Side-chain swaps in a nanobody designed against a Weiservirinae head-to-tail connector protein

Target, the head-to-tail connector protein: MTPTVGRVVHYRRPGRPDAPPQAAIITDVGPDTEDGSMPAVALAVLDSANACVRFLSDVPFTYVPTPGHWSWPPRV

Starting binder, a nanobody (VHH): ELQLVESGGGLVQAGGSLTVSCAASGDIFSIEAMGWSRQAPGKERELVAEINSYGAKYYADTVKGRFTISRDNAKNTLYLQMNSLKPEDTAMYYCAAYEIDDDGYVYAHWGQGTQVTVSG

Structure prediction before any mutation:
Amino acid sequence: MTPTVGRVVHYRRPGRPDAPPQAAIITDVGPDTEDGSMPAVALAVLDSANACVRFLSDVPFTYVPTPGHWSWPPRV
Amino acid sequence: ELQLVESGGGLVQAGGSLTVSCAASGDIFSIEAMGWSRQAPGKERELVAEINSYGAKYYADTVKGRFTISRDNAKNTLYLQMNSLKPEDTAMYYCAAYEIDDDGYVYAHWGQGTQVTVSG
Repeated sequence: MTPTVGRVVHYRRPGRPDAPPQAAIITDVGPDTEDGSMPAVALAVLDSANACVRFLSDVPFTYVPTPGHWSWPPRV
Repeated sequence: ELQLVESGGGLVQAGGSLTVSCAASGDIFSIEAMGWSRQAPGKERELVAEINSYGAKYYADTVKGRFTISRDNAKNTLYLQMNSLKPEDTAMYYCAAYEIDDDGYVYAHWGQGTQVTVSG
């Protein structure tokens, strides 16, 4: 699946090992990769604890939610 | 039903090598990616490595250069070759498979784990 602008995804904060993933909106998609990996994206991260939005660039992907990375939301 | 069975864990001395395996069977058609995560006692489970259906690989910084993830698509078996092992690599190693549905949500399937213990 290819990420697109406006997609809701998850982001894990670096340095907060017990914190759950945050909801985030893809605001830009980086260049296609040559190796088939997911592109890095720009995010608007919804920080409910601080009632603000944080804008991040060049956020890399993992399938398992990992600090400093974006991931697809889980279906539970 | 998708099933994941890990094997190959054991006790190894620091500086040694070990390969763990994960056999996938059942409903394997929709697997988008597979990976290895590990959990040491008292710590949260952490990602070690992932490989997607195109062969693109990810490694955690703590294992880069020492671990190699690979997959044999004919056998539906995931491997993790672990070299230059350190005591801090001691953990239960879990295989995972990831499916992505049409709505862009991930289902994660986990195996029961295989213990790797690095002494020395």

The site had three main parts. Target residues T62, Y63 and V64 met side chains from all three complementarity-determining regions (CDRs) and the framework. The target loop from D35 to S37 lay against CDR2, while CDR3 ran along target W72 to R75 and reached M1 and R7. Numbering is sequential along each chain and follows no antibody scheme.

All structures and outcomes described here were computed, and no affinity was measured. Each mutant was made from, and compared with, the best design at that point, called the parent sequence.

(1) The first swap was D to Y at position 101 in CDR3, where the aspartate formed a salt bridge with target R75. The predicted effect was negative, and the parent sequence was kept. The tyrosine rested against R75, but that arginine also lost its salt bridge to binder D103 and its contact with binder Y107. The bulky ring probably disturbed the arrangement around it.

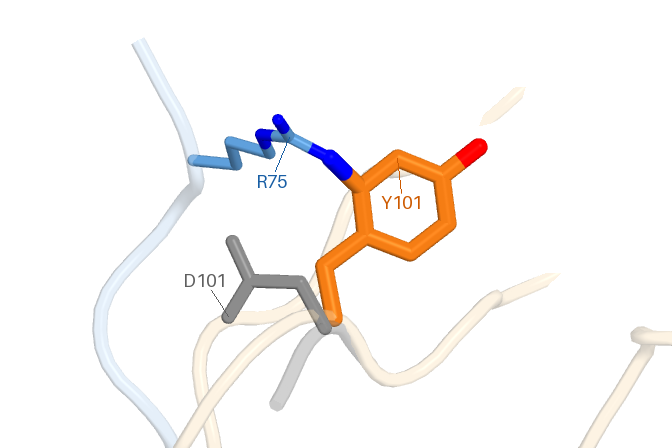
D to Y at position 101 beside target R75, with the old side chain in gray, the new one in orange and the target in blue. These views use one predicted model apiece and draw its polar contacts as dashes; the description keeps to bonds found in a majority of the models.

(2) Y to F at position 98 removed the hydroxyl from a CDR3 ring lying against target Y63 and V64. This mutant was expected to be a stronger binder and became the parent sequence. The ring kept both contacts, while binder E32 gained a hydrogen bond to the backbone of target M1 and binder W110 reached V64. A wholly nonpolar ring may have suited this hydrophobic patch better, since burying a hydroxyl without a partner is costly.

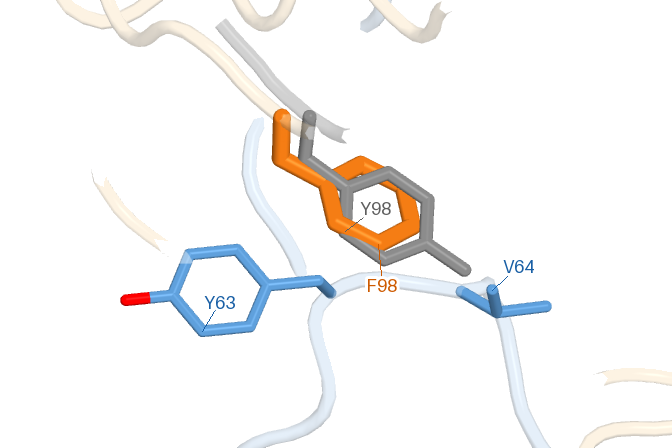
Y to F at position 98, with target Y63 and V64.

(3) In CDR2, Y to R at position 54 replaced a ring that leaned on target G36. The predicted effect was positive, and the swap was carried forward. The arginine kept that contact and hydrogen-bonded to the G36 backbone, and binder A56 now touched G36 too. A flexible, polar side chain plausibly suited this loop, with its acidic D35, better than tyrosine did.

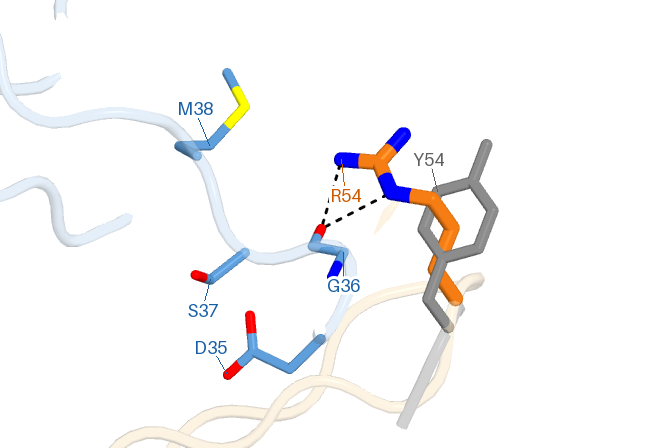
Y to R at position 54, with target D35, G36, S37 and M38.

(4) Two CDR3 swaps came together, I to V at position 100 and Y to T at position 107. In the parent sequence, the isoleucine touched target M1, Y63 and W72, and the tyrosine lay against R75. The pair was expected to give a stronger binder, and both swaps were retained. The valine kept M1 and W72, while the threonine only grazed R75. Binder E32 settled against M1, and binder V106 lost contact with target P74. Smaller side chains may have eased the fit, but the contacts offered no clear explanation, and neither swap could be credited alone.

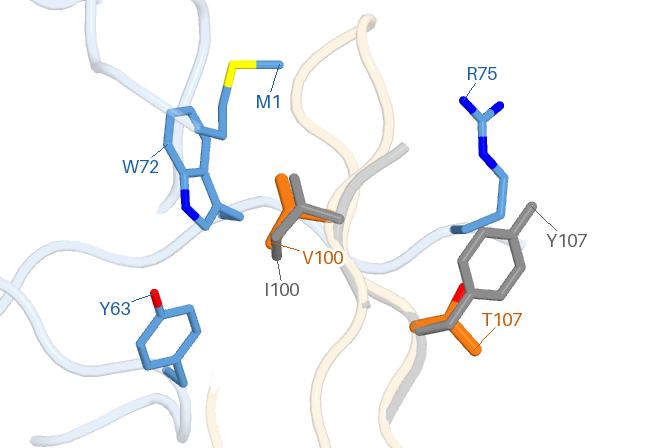
I to V at position 100 and Y to T at position 107, with target M1, Y63, W72 and R75.

(5) This mutant combined E to R at position 50 in CDR2 with Y to N at position 105 in CDR3. The glutamate sat against target T62 and Y63 and hydrogen-bonded to the backbone of Y63 and V64, while the tyrosine covered P73, P74 and R75. The predicted effect was strongly negative, and neither swap was kept. The complex could not be modelled reliably, so the new contacts were unknown. Arginine cannot accept hydrogen bonds as a carboxylate does, and asparagine lacks a ring to lay over prolines, so either swap could have been responsible.

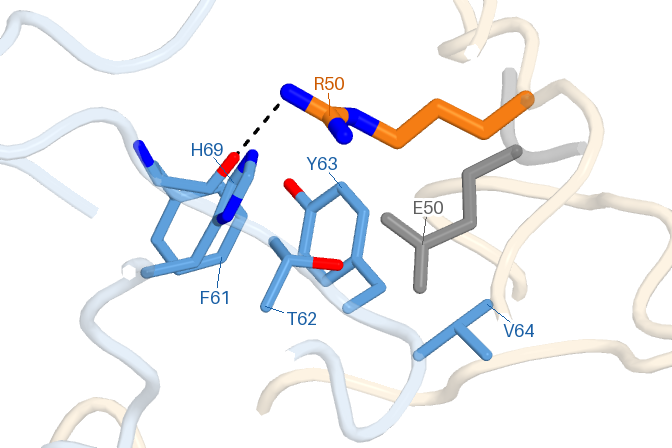
E to R at position 50, with target F61, T62, Y63, V64 and H69.

(6) E to I at position 32 in CDR1 was paired with D to K at position 101. The glutamate touched target M1 and Y63, hydrogen-bonding to the backbone of the former and the side chain of the latter, and the aspartate paired with R75. A weaker binder was expected, so the parent sequence stood. The isoleucine kept only a nonpolar contact with Y63, and the lysine hardly reached M1 or R75. CDR2 gained contacts with target D35, while its A56 lost G36 and S37. Lost hydrogen bonds and a positive charge near R75 were both plausible causes.

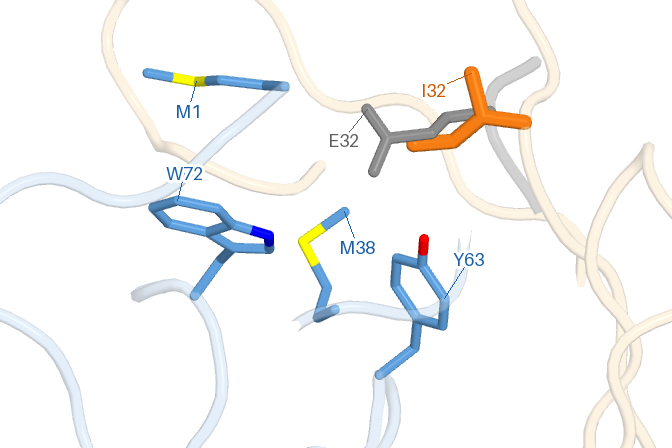
E to I at position 32, with target M1, M38, Y63 and W72.

(7) D to S at position 101 replaced the same salt-bridging partner of target R75, this time alone. The predicted effect was neutral, and the aspartate stayed. The serine hydrogen-bonded to R75, suggesting that a small polar residue could serve here without a negative charge, although the much larger tyrosine had not.

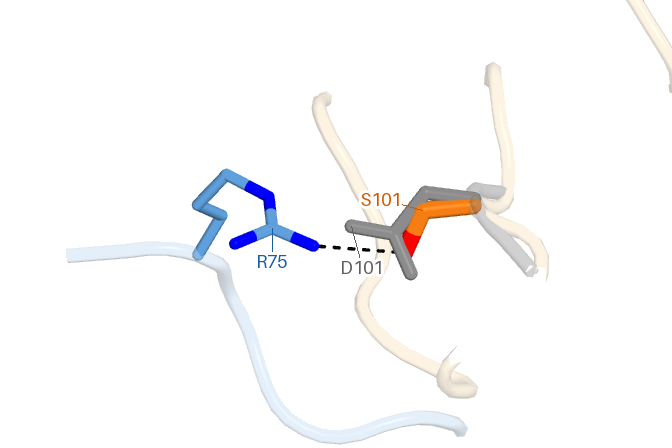
D to S at position 101, with target R75.

(8) A to G at position 56 removed a CDR2 methyl group nestled against target D35, G36 and S37. The mutant was expected to bind about as well as the parent sequence and was not adopted. The glycine made a backbone-to-backbone hydrogen bond with D35, which perhaps offset the lost side-chain contacts.

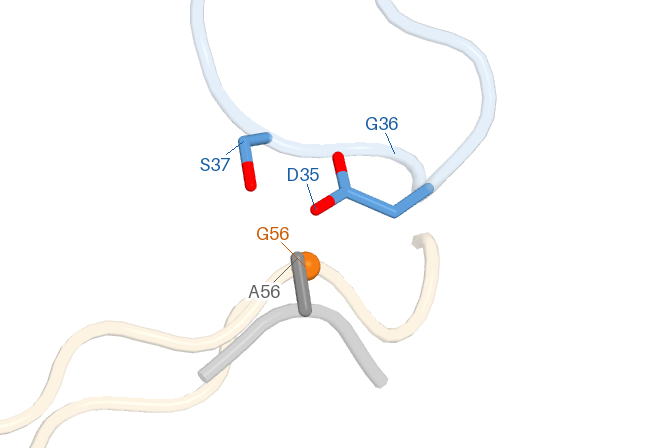
A to G at position 56, with target D35, G36 and S37.

(9) E to F at position 50 accompanied D to E at position 102. The original glutamate touched target T62 and Y63 and bonded to the backbone of Y63 and V64, whereas the CDR3 aspartate only skimmed M1 and R7. Their predicted effect was negative, and both swaps were dropped. The phenylalanine lay against F61, T62 and Y63 without the hydrogen bonds, and binder Y58 lost target H69. Binder E44 was no longer close to the like-charged target D18, but any relief was insufficient. Because position 102 remained peripheral, the lost bonds at position 50 were the likelier cause, though this was not isolated.

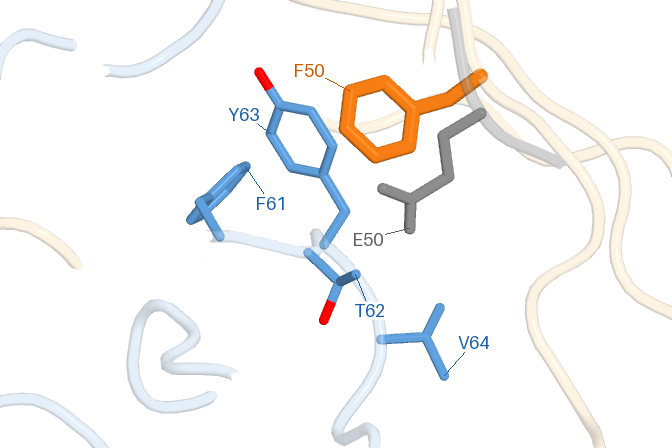
E to F at position 50, with target F61, T62, Y63 and V64.

(10) V to I at position 106 enlarged a CDR3 residue that touched target W72 and formed backbone-to-backbone hydrogen bonds with P73 and R75. Predicted binding was essentially unchanged, and the valine remained. The isoleucine preserved these interactions and also reached Y63, an extra contact that apparently added little.

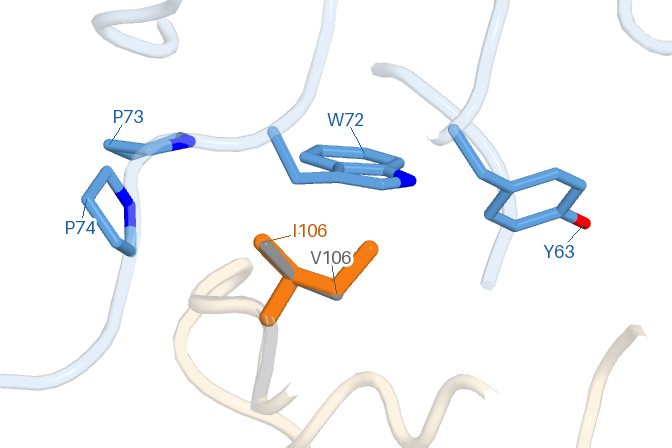
V to I at position 106, with target Y63, W72, P73 and P74.

(11) In CDR1, A to F at position 33 put a ring where a methyl group had met target Y63. The mutant was expected to be a much weaker binder and was discarded. The phenylalanine still touched Y63, but neighbouring binder E32 lost its hydrogen bond to Y63 and all its interactions with M1. New CDR2 contacts with target D35 did not compensate. The ring was probably too large for the space and displaced its neighbour.

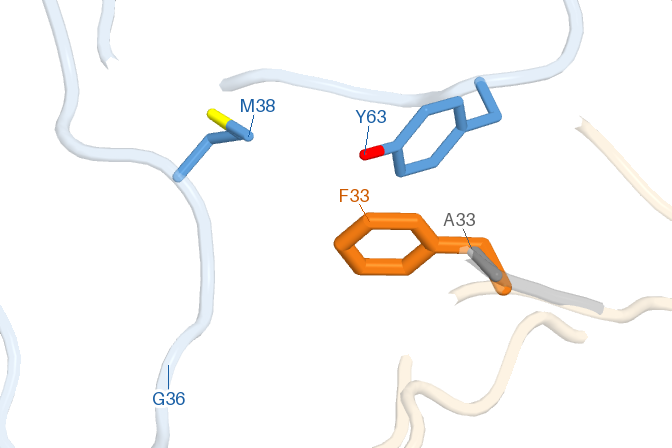
A to F at position 33, with target G36, M38 and Y63.

(12) R to K at position 54 exchanged the basic residue resting on target G36 for another. No appreciable effect was predicted, and the arginine was kept. The lysine touched G36 as well. The arginine's earlier hydrogen bond was already absent from the model of the parent sequence, suggesting that it was not essential.

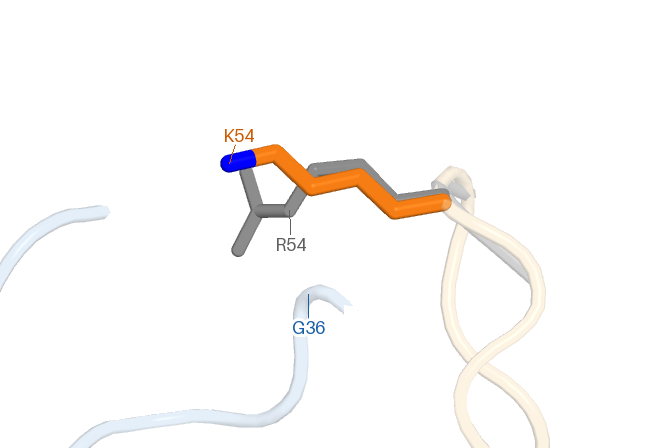
R to K at position 54, with target G36.

(13) R to H at position 54 replaced the same arginine, against target G36, with a small polar ring. This mutant was expected to be a comparable binder, leaving the parent sequence unchanged. The histidine maintained contact with G36, although binder A56 lost its own. Since histidine is mostly uncharged at neutral pH, the earlier gain may have owed more to replacing tyrosine with something more polar than to adding charge.

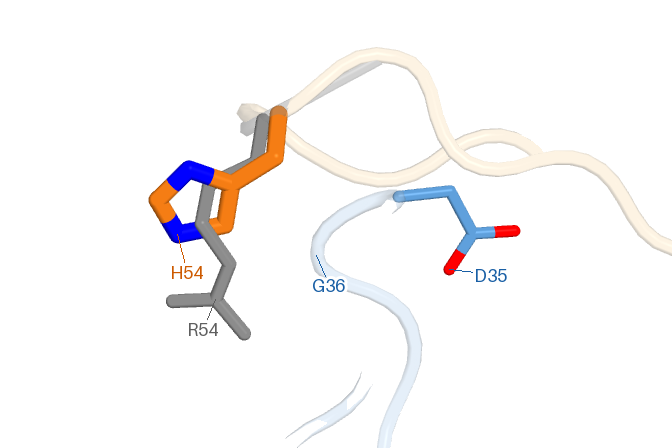
R to H at position 54, with target D35 and G36.

(14) A to L at position 56 lengthened the side chain facing target D35, G36 and S37. Here the predicted effect was negative, and the alanine stayed. The leucine touched D35 and S37 but not G36, and binder N52 lost its hydrogen bond to the G36 backbone, although binder Y58 gained one to target H69. Given that glycine had been tolerated, the extra bulk probably held the loop away.

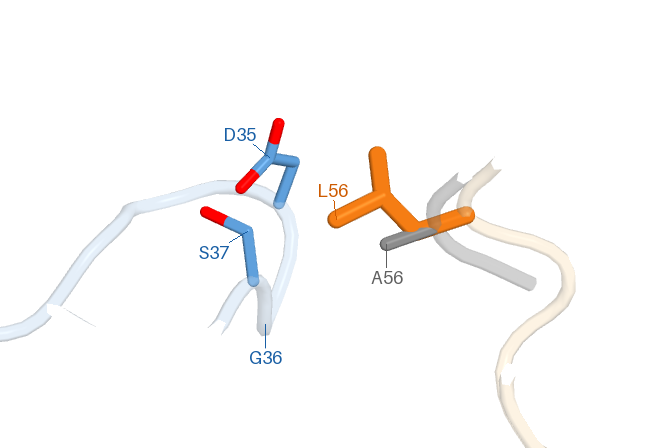
A to L at position 56, with target D35, G36 and S37.

(15) CDR3 received D to P at position 101 and G to P at position 104. The aspartate had paired with target R75, and the glycine had lightly brushed M1, R7, W72 and P73. A far weaker binder was expected, and the parent sequence was retained. Binder P104 pressed against M1, R7 and W72, but P101 made only marginal contact, and the backbone of binder D103 lost its hydrogen bond to R7. As serine had shown the charge at position 101 to be dispensable, distortion of the loop by one or both prolines seemed the likelier explanation.

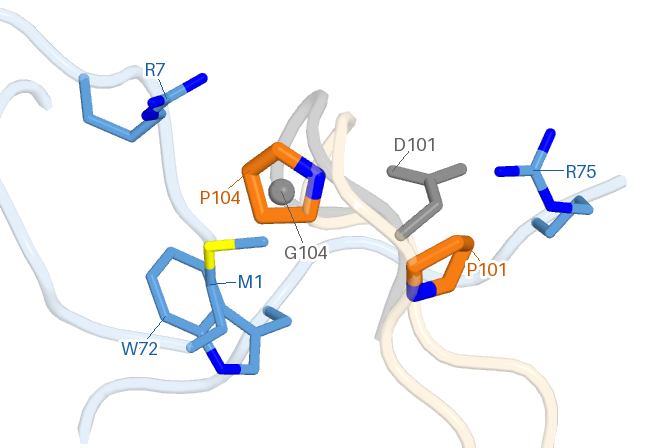
G to P at position 104 and D to P at position 101, with target M1, R7, W72 and R75.

(16) V to Q at position 106 introduced a polar side chain where valine met target W72 and paired its backbone with P73 and R75. The predicted effect was negligible, and the swap was not carried forward. The glutamine retained those interactions, touched Y63 and hydrogen-bonded to its backbone. Together with the isoleucine mutant, this suggested that the main chain mattered more here than the exact side chain.

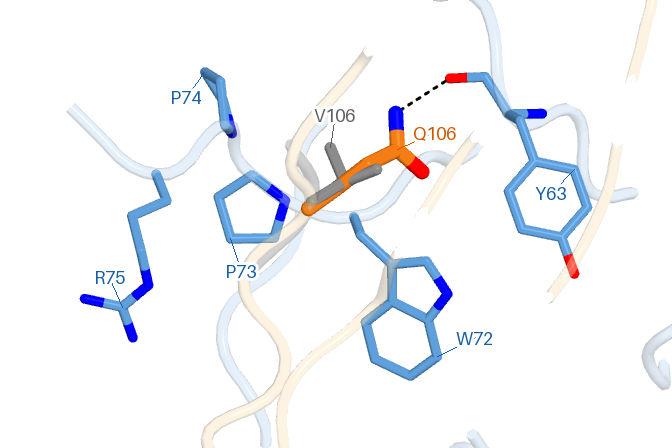
V to Q at position 106, with target Y63, W72, P73, P74 and R75.

(17) Y to V at position 58 in CDR2 was combined with D to L at position 103 in CDR3. The tyrosine lay against target T62 and H69, while the aspartate formed a salt bridge with R75 and bonded through its backbone to R7. Binding was expected to be about the same, and the parent sequence stood. The valine scarcely reached F61 and T62, and the leucine kept only the backbone bond. Unless the swaps offset each other, neither original side chain appeared essential.

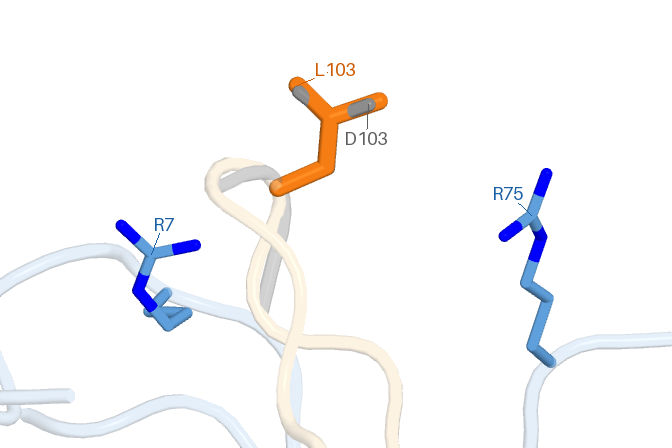
D to L at position 103, with target R7 and R75.

The best design overall was mutant 4, which carried Y to R at position 54, Y to F at position 98, I to V at position 100 and Y to T at position 107. Its interface was modelled with confidence, and it was expected to be a much stronger binder than the starting nanobody.

Final sequence: ELQLVESGGGLVQAGGSLTVSCAASGDIFSIEAMGWSRQAPGKERELVAEINSRGAKYYADTVKGRFTISRDNAKNTLYLQMNSLKPEDTAMYYCAAFEVDDDGYVTAHWGQGTQVTVSG

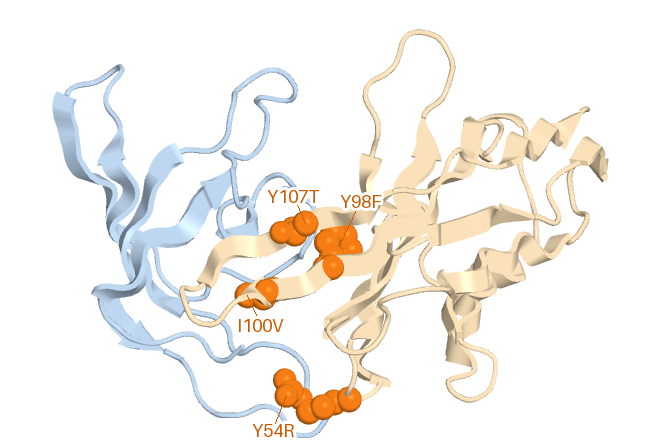
The final complex, with the target in pale blue, the binder in pale orange and the side chains that differ from the start as orange spheres.

Around target T62 to V64, the predictions favored a close fit combining nonpolar contact with hydrogen bonding. In the binder, this meant phenylalanine at position 98, a small residue at 33, and glutamates at 32 and 50 as hydrogen-bond acceptors, although the glutamates were replaced only in double mutants. Against target D35 to S37, they favored alanine or glycine at binder position 56, and arginine, lysine or histidine over tyrosine at 54.

Along target W72 to R75, the favored CDR3 had a small polar residue at position 101, valine at 100 together with threonine at 107, and intact backbone hydrogen bonds from 103 and 106. It also retained G104 and the ring of Y105, neither of which was varied alone. Binder positions 58, 103 and 106 appeared tolerant of other side chains. The predictions argued against bulky residues at 33, 56 and 101 and, on the evidence of paired swaps, against losing the carboxylates at 32 and 50 or placing prolines at 101 and 104.